Stepwise edits to a nanobody modelled against a HutD-family protein

The target was a HutD-family protein from Alphaproteobacteria, possibly one domain of it.

Target sequence: MQIFRYADRSPMPWKNGQGTTTEIAAAPAGAGLEDFDWRLSIARMEADAPFSAFPGILRTLSVIEGSGLTLAVEGERPVTLDQDSAPHRFAADRPAEGRLLDGPVSNLNIMTRRTSCTHMMRRVRFQGELQVSVTGTLLVLCHTGGIGIGGASLGPLDCALIEDTEKAALHCSAASTVFLIDIFRD

Starting nanobody, numbered sequentially along the chain: DVQLVESGGGLVQPGGSLRLSCAASGRTFSTYAMGWFRQAPGKEREFVVAISRSGGTADAVSLEGRFTISRDNAKNTVYLQINSLRPEDTAVYYCASSKRDFDVVDDNGGFADYWGQGTLVTVSS

Folding the sequences together gives this model.
């Protein structure tokens, strides 16, 4: 199990100055934006902006901070997403733009290269114990509250990477929200 | 064999409430994690709520806390309370059980060892 702490991250400013992106984790090791198999990141949008296109990439986006945005992907109906919305899956190789509803937005993104793997992202609130099946790579990201896993504690925006096991046990004493991101080969 | 039979579905107006029941046959109900999933027309089955054997619960954040699970081990029954019903809650609701594991990631049947046949909830004005 690997732990990626919020305190250890450095945001990367966009060229246009309208936001930042922070990488949480990616594979394979040393991969850049052109050759990752999968990438988990947080984008902070300060203004309405087009989304970068990523050939061959499937993307899922969840709003984690702010009032939300309207996402317009070419060939799909526009959707309005906020912190209570389900994670939204879309083809990252189509033109897309985000329009902020009211002020800056932070969003969590999982991207997978279709030729290598796919993903499922879920946002779950729980209290007590939660058992999760692991069929490939599981990313566990704490959104609110605090989560125990494998003897470690995750605070907000801390992430655990789990693989080479069939199950993971999570626990919390107070209601907490978590992103469960399953990455698997077809 | 364990059998799960859902009941309590029907036609409801927006803003209403509904309680679904899932009766389980079998000797080991208290050792199972129990959950509810739903499938709306033309959509994939999705996770709604679950309860562990120790009473811990999990629910999908997108459902805004409107769905509450409870269990009665003496009656071998799990319940789903649905409040503030909306038209988008129209779906077939499935009860599910797992011997030791609760898996929110597999919406095509990998979560549960046993599934009910489903009960239809229709929300219309």
């Amino acid at each position: 199990m690997q732990i990626f702490r919020y305190a250890d991250r450095s945001p990367m400013p966009w060229k246009n100055g309208q936001g930042t992106t922070t990488e949480i984790a990616a594979a394979p090791a040393g991969a850049g934006l052109e050759d990752f198999d999968w990438r988990l990141s947080i984008a902070r949008m300060e203004a309405d902006a087009p989304f970068s296109a990523f050939p061959g990439i499937l993307r899922t986006l969840s709003v984690i901070e702010g009032s939300g945005l309207t996402l317009a992907v070419e060939g799909e109906r526009p959707v309005t997403l906020d912190q209570d919305s389900a994670p939204h899956r879309f083809a990252a190789d189509r033109p897309a733009e985000g329009r902020l509803l009211d002020g800056p937005v932070s969003n969590l993104n999982i991207m997978t290269r279709r030729t290598s793997c796919t993903h499922m992202m879920r946002r779950v609130r729980f209290q007590g114990e939660l058992q999760v099946s692991v069929t490939g790579t599981l990313l566990v990201l704490c959104h609110t509250g605090g989560i125990g896993i494998g003897g470690a504690s995750l605070g907000p925006l801390d992430c655990a990477l789990i693989e080479d096991t069939e199950k993971a046990a999570l626990h919390c004493s107070a209601a907490s929200t978590v992103f469960l991101i399953d990455i698997f080969r077809d | 064999d364990v059998q799960l039979v859902e009941s309590g579905g029907g036609l409801v107006q927006p803003g209403g409430s509904l309680r679904l029941s899932c009766a389980a046959s079998g000797r080991t109900f208290s050792t199972y994690a129990m959950g509810w999933f739903r499938q709306a027309p033309g959509k994939e089955r999705e996770f709604v709520v679950a309860i562990s054997r120790s009473g811990g619960t999990a629910d999908a954040v997108s459902l805004e806390g409107r769905f509450t699970i409870s269990r009665d081990n003496a009656k071998n029954t799990v319940y789903l309370q649905i409040n503030s019903l909306r038209p988008e809650d129209t779906a077939v609701y499935y009860c599910a059980s797992s011997k030791r594991d609760f898996d929110v990631v597999d919406d095509n049947g990998g979560f549960a060892d046993y599934w009910g046949q489903g009960t239809l909830v229709t929300v219309s004005s």

All structures and binding effects described here came from computation, and none was measured.

In trial 1, as a result of D59E in CDR2, predicted affinity decreased relative to the starting design. The edit lengthened an acidic side chain by one carbon. Neither version could be placed reliably on the target, so contacts offered no explanation, and the starting design was kept.

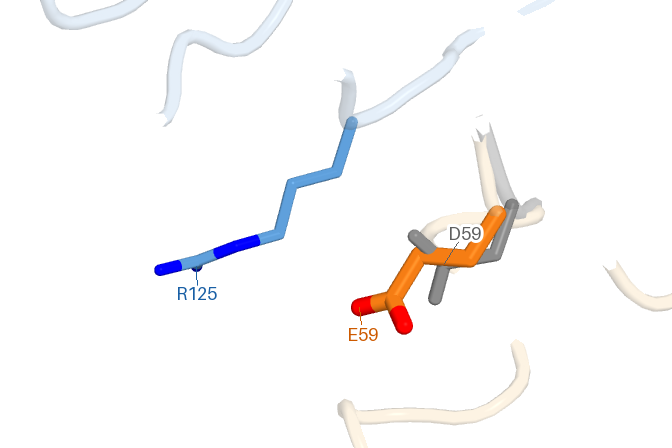
D59E near target Arg125, with the old side chain in gray, the new one in orange and target residues in blue, as in all close-ups. Dashes in these pictures mark polar contacts in a single prediction; the text goes by what most predictions agree on, which may be fewer bonds.

In trial 2, where F102Y, V105Q and D106N were made together in CDR3, predicted affinity climbed. The nanobody now adopted a defined pose. Its Tyr102 lay against target Leu130, Val132 and Leu180 and formed backbone hydrogen bonds with Gln131 and Ser133. Binder Gln105 hydrogen-bonded to target Thr135 and Asp182, while Asn106 grazed target Arg122. An aromatic ring suits such a nonpolar patch, but no single edit could be credited. All three were carried forward.

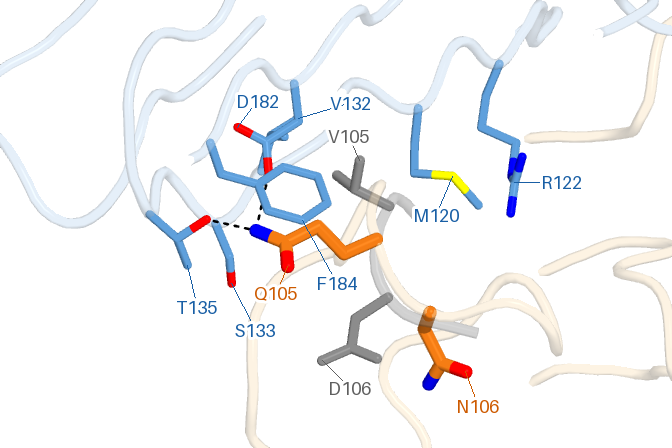
V105Q and D106N, with target residues including Arg122, Thr135, Asp182 and Phe184.

In trial 3, the V104A variant's affinity in silico was on par with the best design so far. Val104 in CDR3 had rested on target Met120, Leu180 and Asp182. The smaller alanine instead met target Leu130 and made a backbone hydrogen bond with Gln131, and binder Asp103 gained hydrogen bonds to target Ser133. The new contacts may have offset those lost. The edit was not kept.

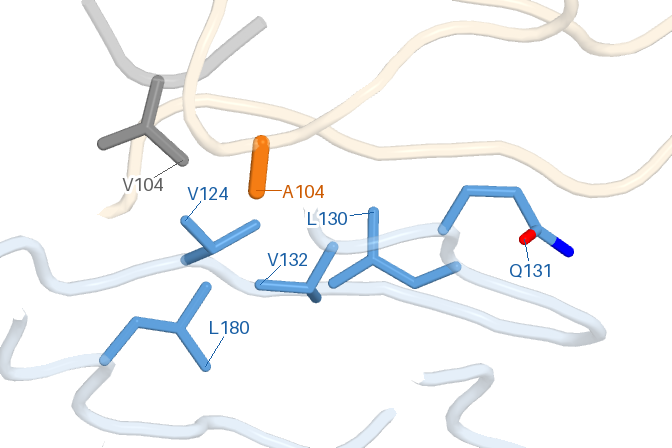
V104A, with the old binder laid onto the new pose, among target residues including Leu130, Gln131 and Leu180.

In trial 4, D101S, introduced into the best design so far, produced no net change in predicted binding. Asp101 in CDR3 had touched target Gln131, Val132, Ser133 and Lys167, whereas serine retained only Gln131. Binder Asp103 and Phe111 picked up contacts with target Ser133. The charge at position 101 therefore seemed dispensable in this design, although aspartate was retained.

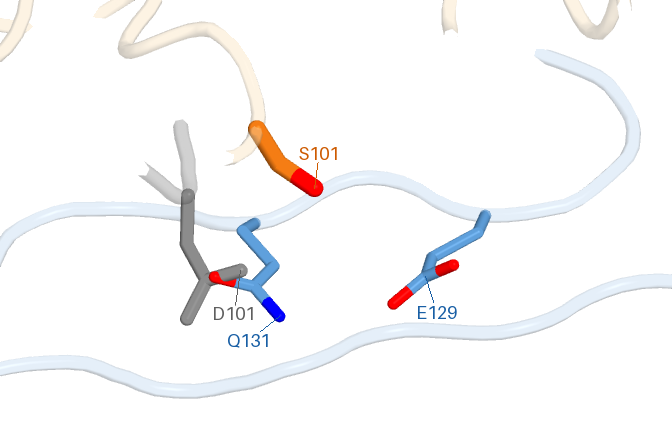
D101S, with the old binder laid onto the new pose, beside target Glu129 and Gln131.

In trial 5, for A58L in CDR2, the model expected binding to rise. Alanine had contacted target Phe126, while leucine reached Val124 and Leu130, nonpolar residues on the target's strands. Binder Asp103 also gained hydrogen bonds to target Ser133, but these had appeared in trial 3 without net benefit. Better burial of nonpolar surface was thus the likelier cause. Leu58 was carried forward.

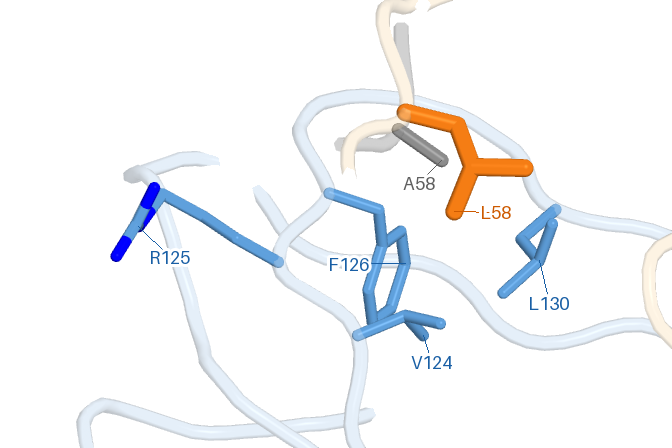
A58L beside target Val124, Arg125, Phe126 and Leu130.

In trial 6, the main point about Q105V was that it weakened the predicted interaction. Gln105 had hydrogen-bonded to target Arg122 and lain against Val132, Ser133 and Leu180. Valine, shorter and without a polar side chain, only brushed target Arg122 and Val124. The pose shifted, and binder Leu58 lost target Val124. These losses apparently outweighed new hydrogen bonds from binder Ser52 and Asp101 to the target backbone, and glutamine stayed.

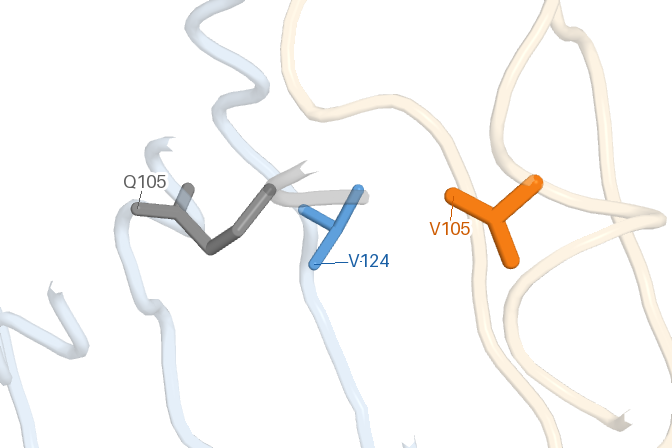
Q105V, with the old binder laid onto the new pose, near target Val124.

In trial 7, as a result of S54D and T57S in CDR2 and V104I in CDR3, predicted affinity decreased sharply. Ser54 had sat at the edge of target Glu129, Thr57 had paired backbone to backbone with target Gln127, and Val104 had made a backbone hydrogen bond to target Arg122. The variant had no dependable pose. Repulsion between binder Asp54 and target Glu129 was plausible, but the edits were not separated here, and the set was discarded.

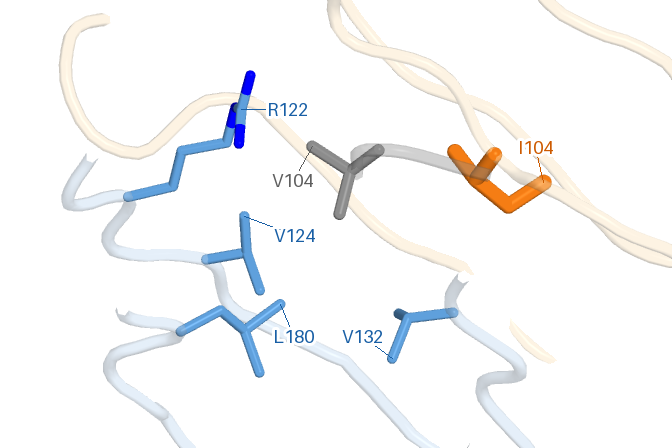
V104I, with the variant laid onto the earlier pose, near target Arg122, Val124, Val132 and Leu180.

In trial 8, where S54T, L58E and N106L were made, predicted affinity fell steeply. The model could no longer settle on a placement. Binder Ser54 and Asn106 had been only lightly engaged, with target Glu129 and Ser133 respectively, whereas Leu58 had covered target Val124 and Leu130. Putting a carboxylate on that nonpolar patch was a likely liability, though the other edits may have contributed. None was kept.

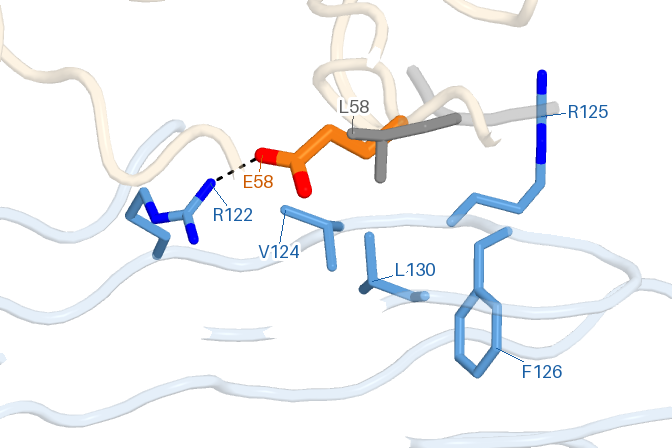
L58E, with target residues including Val124, Phe126 and Leu130.

In trial 9, the D107T variant's affinity in silico declined markedly relative to the best design so far. Asp107 in CDR3 had made no persistent contact with the target, yet replacing it with neutral threonine left the pose uncertain. The contacts did not explain this result, and the edit was dropped.

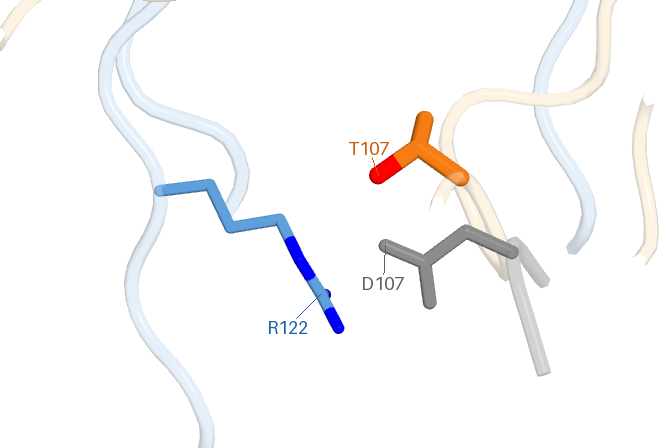
D107T, with the variant laid onto the earlier pose, near target Arg122.

In trial 10, V104I, introduced alone into the best design so far, produced a gain in predicted binding. Valine's backbone hydrogen bond to target Arg122 gave way to close contact between isoleucine and that residue. The extra carbon may have fitted against the arginine's long aliphatic stem. The result also suggested that the loss in trial 7 involved the CDR2 edits. Ile104 was carried forward.

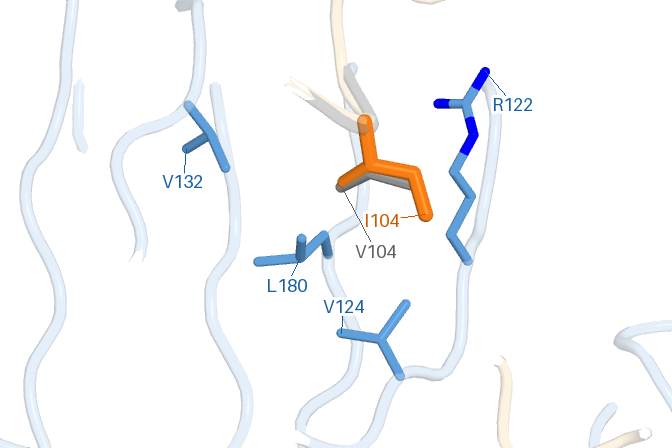
V104I beside target Arg122, Val124, Val132 and Leu180.

In trial 11, for D59E, the model expected binding to fall substantially. Asp59 had held target Arg125 through both backbone hydrogen bonding and a salt bridge, and glutamate kept only the salt bridge. Binder Val61, in the framework, also lost its backbone pairing with target Arg123, and Ile104 lost target Arg122. In this setting, the longer side chain seemed to preserve the charge pair at the expense of strand pairing. Aspartate stayed.

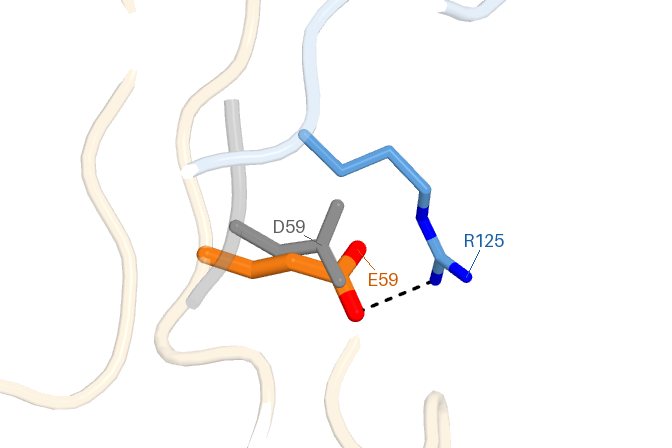
D59E beside target Arg125.

In trial 12, the notable feature of Y102H was that it greatly weakened the predicted interaction. No reliable pose remained with the smaller, more polar ring. Tyr102 had only skimmed target Gln131 in the best design so far, so its contacts did not account for so large an effect. Tyrosine was retained.

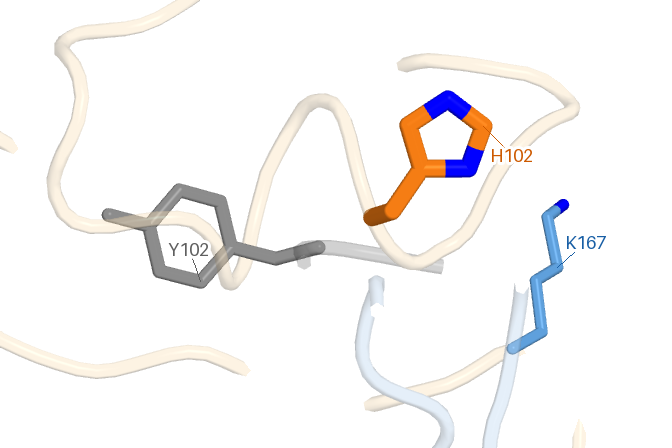
Y102H, with the variant laid onto the earlier pose, near target Lys167.

In trial 13, as a result of Q105V, now tested alongside Ile104, predicted affinity decreased sharply. Valine made a backbone hydrogen bond to target Arg122 but gave up glutamine's contacts with Val132, Ser133 and Leu180. Binder Asp103 lost its hydrogen bonds to target Ser133, and Ile104 lost target Arg122. A new bond from binder Ser52 to the backbone of target Glu129 apparently did not compensate, and the edit was set aside.

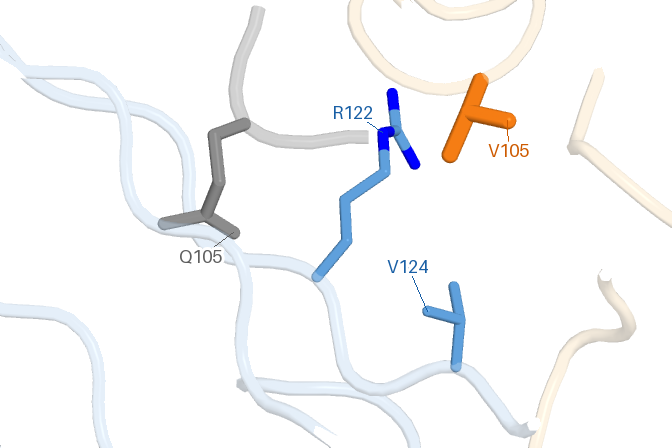
Q105V, with the old binder laid onto the new pose, beside target Arg122 and Val124.

In trial 14, where D59E, Q105V and D107T were made together, predicted affinity climbed steeply. Each had been unfavorable alone, but in combination they gave a shifted pose. Binder Glu59 kept the backbone pairing with target Arg125 and lay along that residue without a salt bridge. Val105 rested against target Arg122 and bonded to it through the backbone, while Thr107 lightly met target Met120 and Arg122.

Elsewhere, framework Phe47 of the binder gained contact with target Arg122, Ser52 engaged target Glu129 and Leu130, and binder Glu64 moved away from the like-charged target Asp84. The benefit probably came from this overall reseating and could not be assigned to one edit. All three were carried forward.

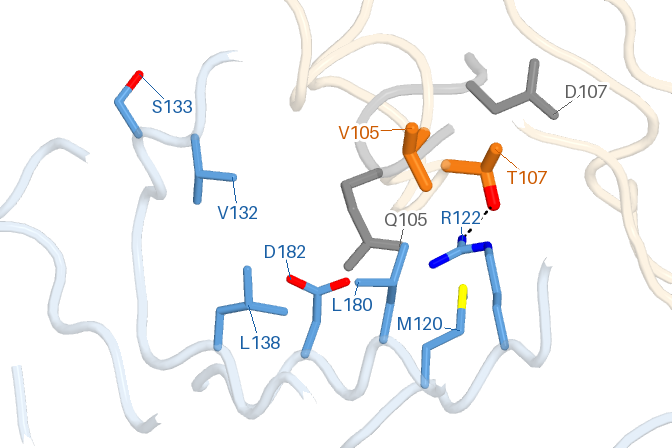
Q105V and D107T, with target residues including Met120, Arg122, Val132 and Leu180.

In trial 15, the affinity in silico of the variant carrying E59D, Y102E and N108L declined markedly relative to the best design so far. Binder Asp59 regained the salt bridge with target Arg125, and Leu108 in CDR3 made new contacts with target Met120, Thr135 and Phe184. Tyr102, however, had been paired with the backbone of target Gln131, nestled against Val134 and Leu138, and hydrogen-bonded to Asp182. Glutamate gave these up and formed a salt bridge with target Lys167. Losing the tyrosine may have outweighed the gains, though this trial did not isolate it. The set was discarded.

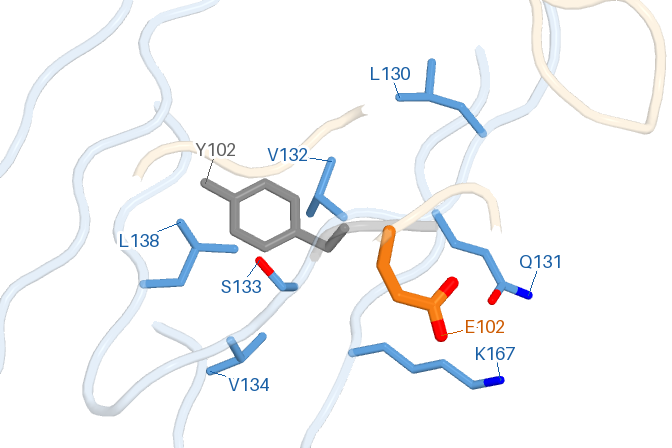
Y102E, with target residues including Gln131, Val134, Leu138 and Lys167.

In trial 16, Y102R, introduced into the best design so far, produced a large loss in predicted binding. Arginine kept none of the tyrosine's contacts and only grazed target Asp84. The pose shifted, separating binder Phe47 from target Arg122 and binder Asp101 from target Leu130 and Gln131. A flexible, charged side chain was presumably a poor match for this partly nonpolar site, and tyrosine stayed.

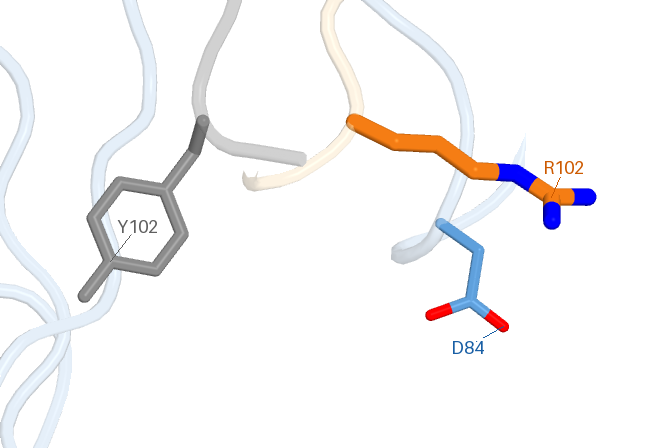
Y102R, with the old binder laid onto the new pose, near target Asp84.

The best design overall came from trial 14. It had a confidently modelled interface and was predicted to bind far better than the starting nanobody. It carried A58L, D59E, F102Y, V104I, D106N and D107T, with position 105 back at its original valine.

Final sequence: DVQLVESGGGLVQPGGSLRLSCAASGRTFSTYAMGWFRQAPGKEREFVVAISRSGGTLEAVSLEGRFTISRDNAKNTVYLQINSLRPEDTAVYYCASSKRDYDIVNTNGGFADYWGQGTLVTVSS

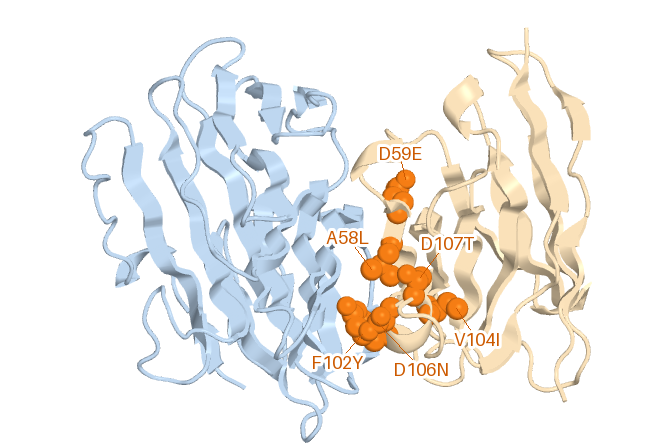
The final complex, with the target in pale blue, the binder in pale orange and side chains that differ from the start as orange spheres.

The predictions favored a binder that paired with the target's exposed strand backbone, with binder Thr57, Glu59 and Val61 meeting target Gln127, Arg125 and Arg123, and Tyr102 meeting Gln131. They favored leucine at binder position 58, over target Val124, Phe126 and Leu130, and tyrosine at 102, whose ring suited target Val134 and Leu138 and whose hydroxyl could bond to Asp182. Binder Phe47 and Val105 supplied nonpolar contact with target Arg122, and serines at 52 and 54 bonded to the backbone of target Glu129. Isoleucine at 104 helped in an earlier pose, though it had no clear contact in the final one.

The predictions argued against histidine or arginine at 102 and, less directly, against acidic side chains at 54, 58 and 102. Salt bridges did not make up for lost backbone pairing. Glu59, Val105 and Thr107 were favored as a set, although each was unfavorable when introduced alone.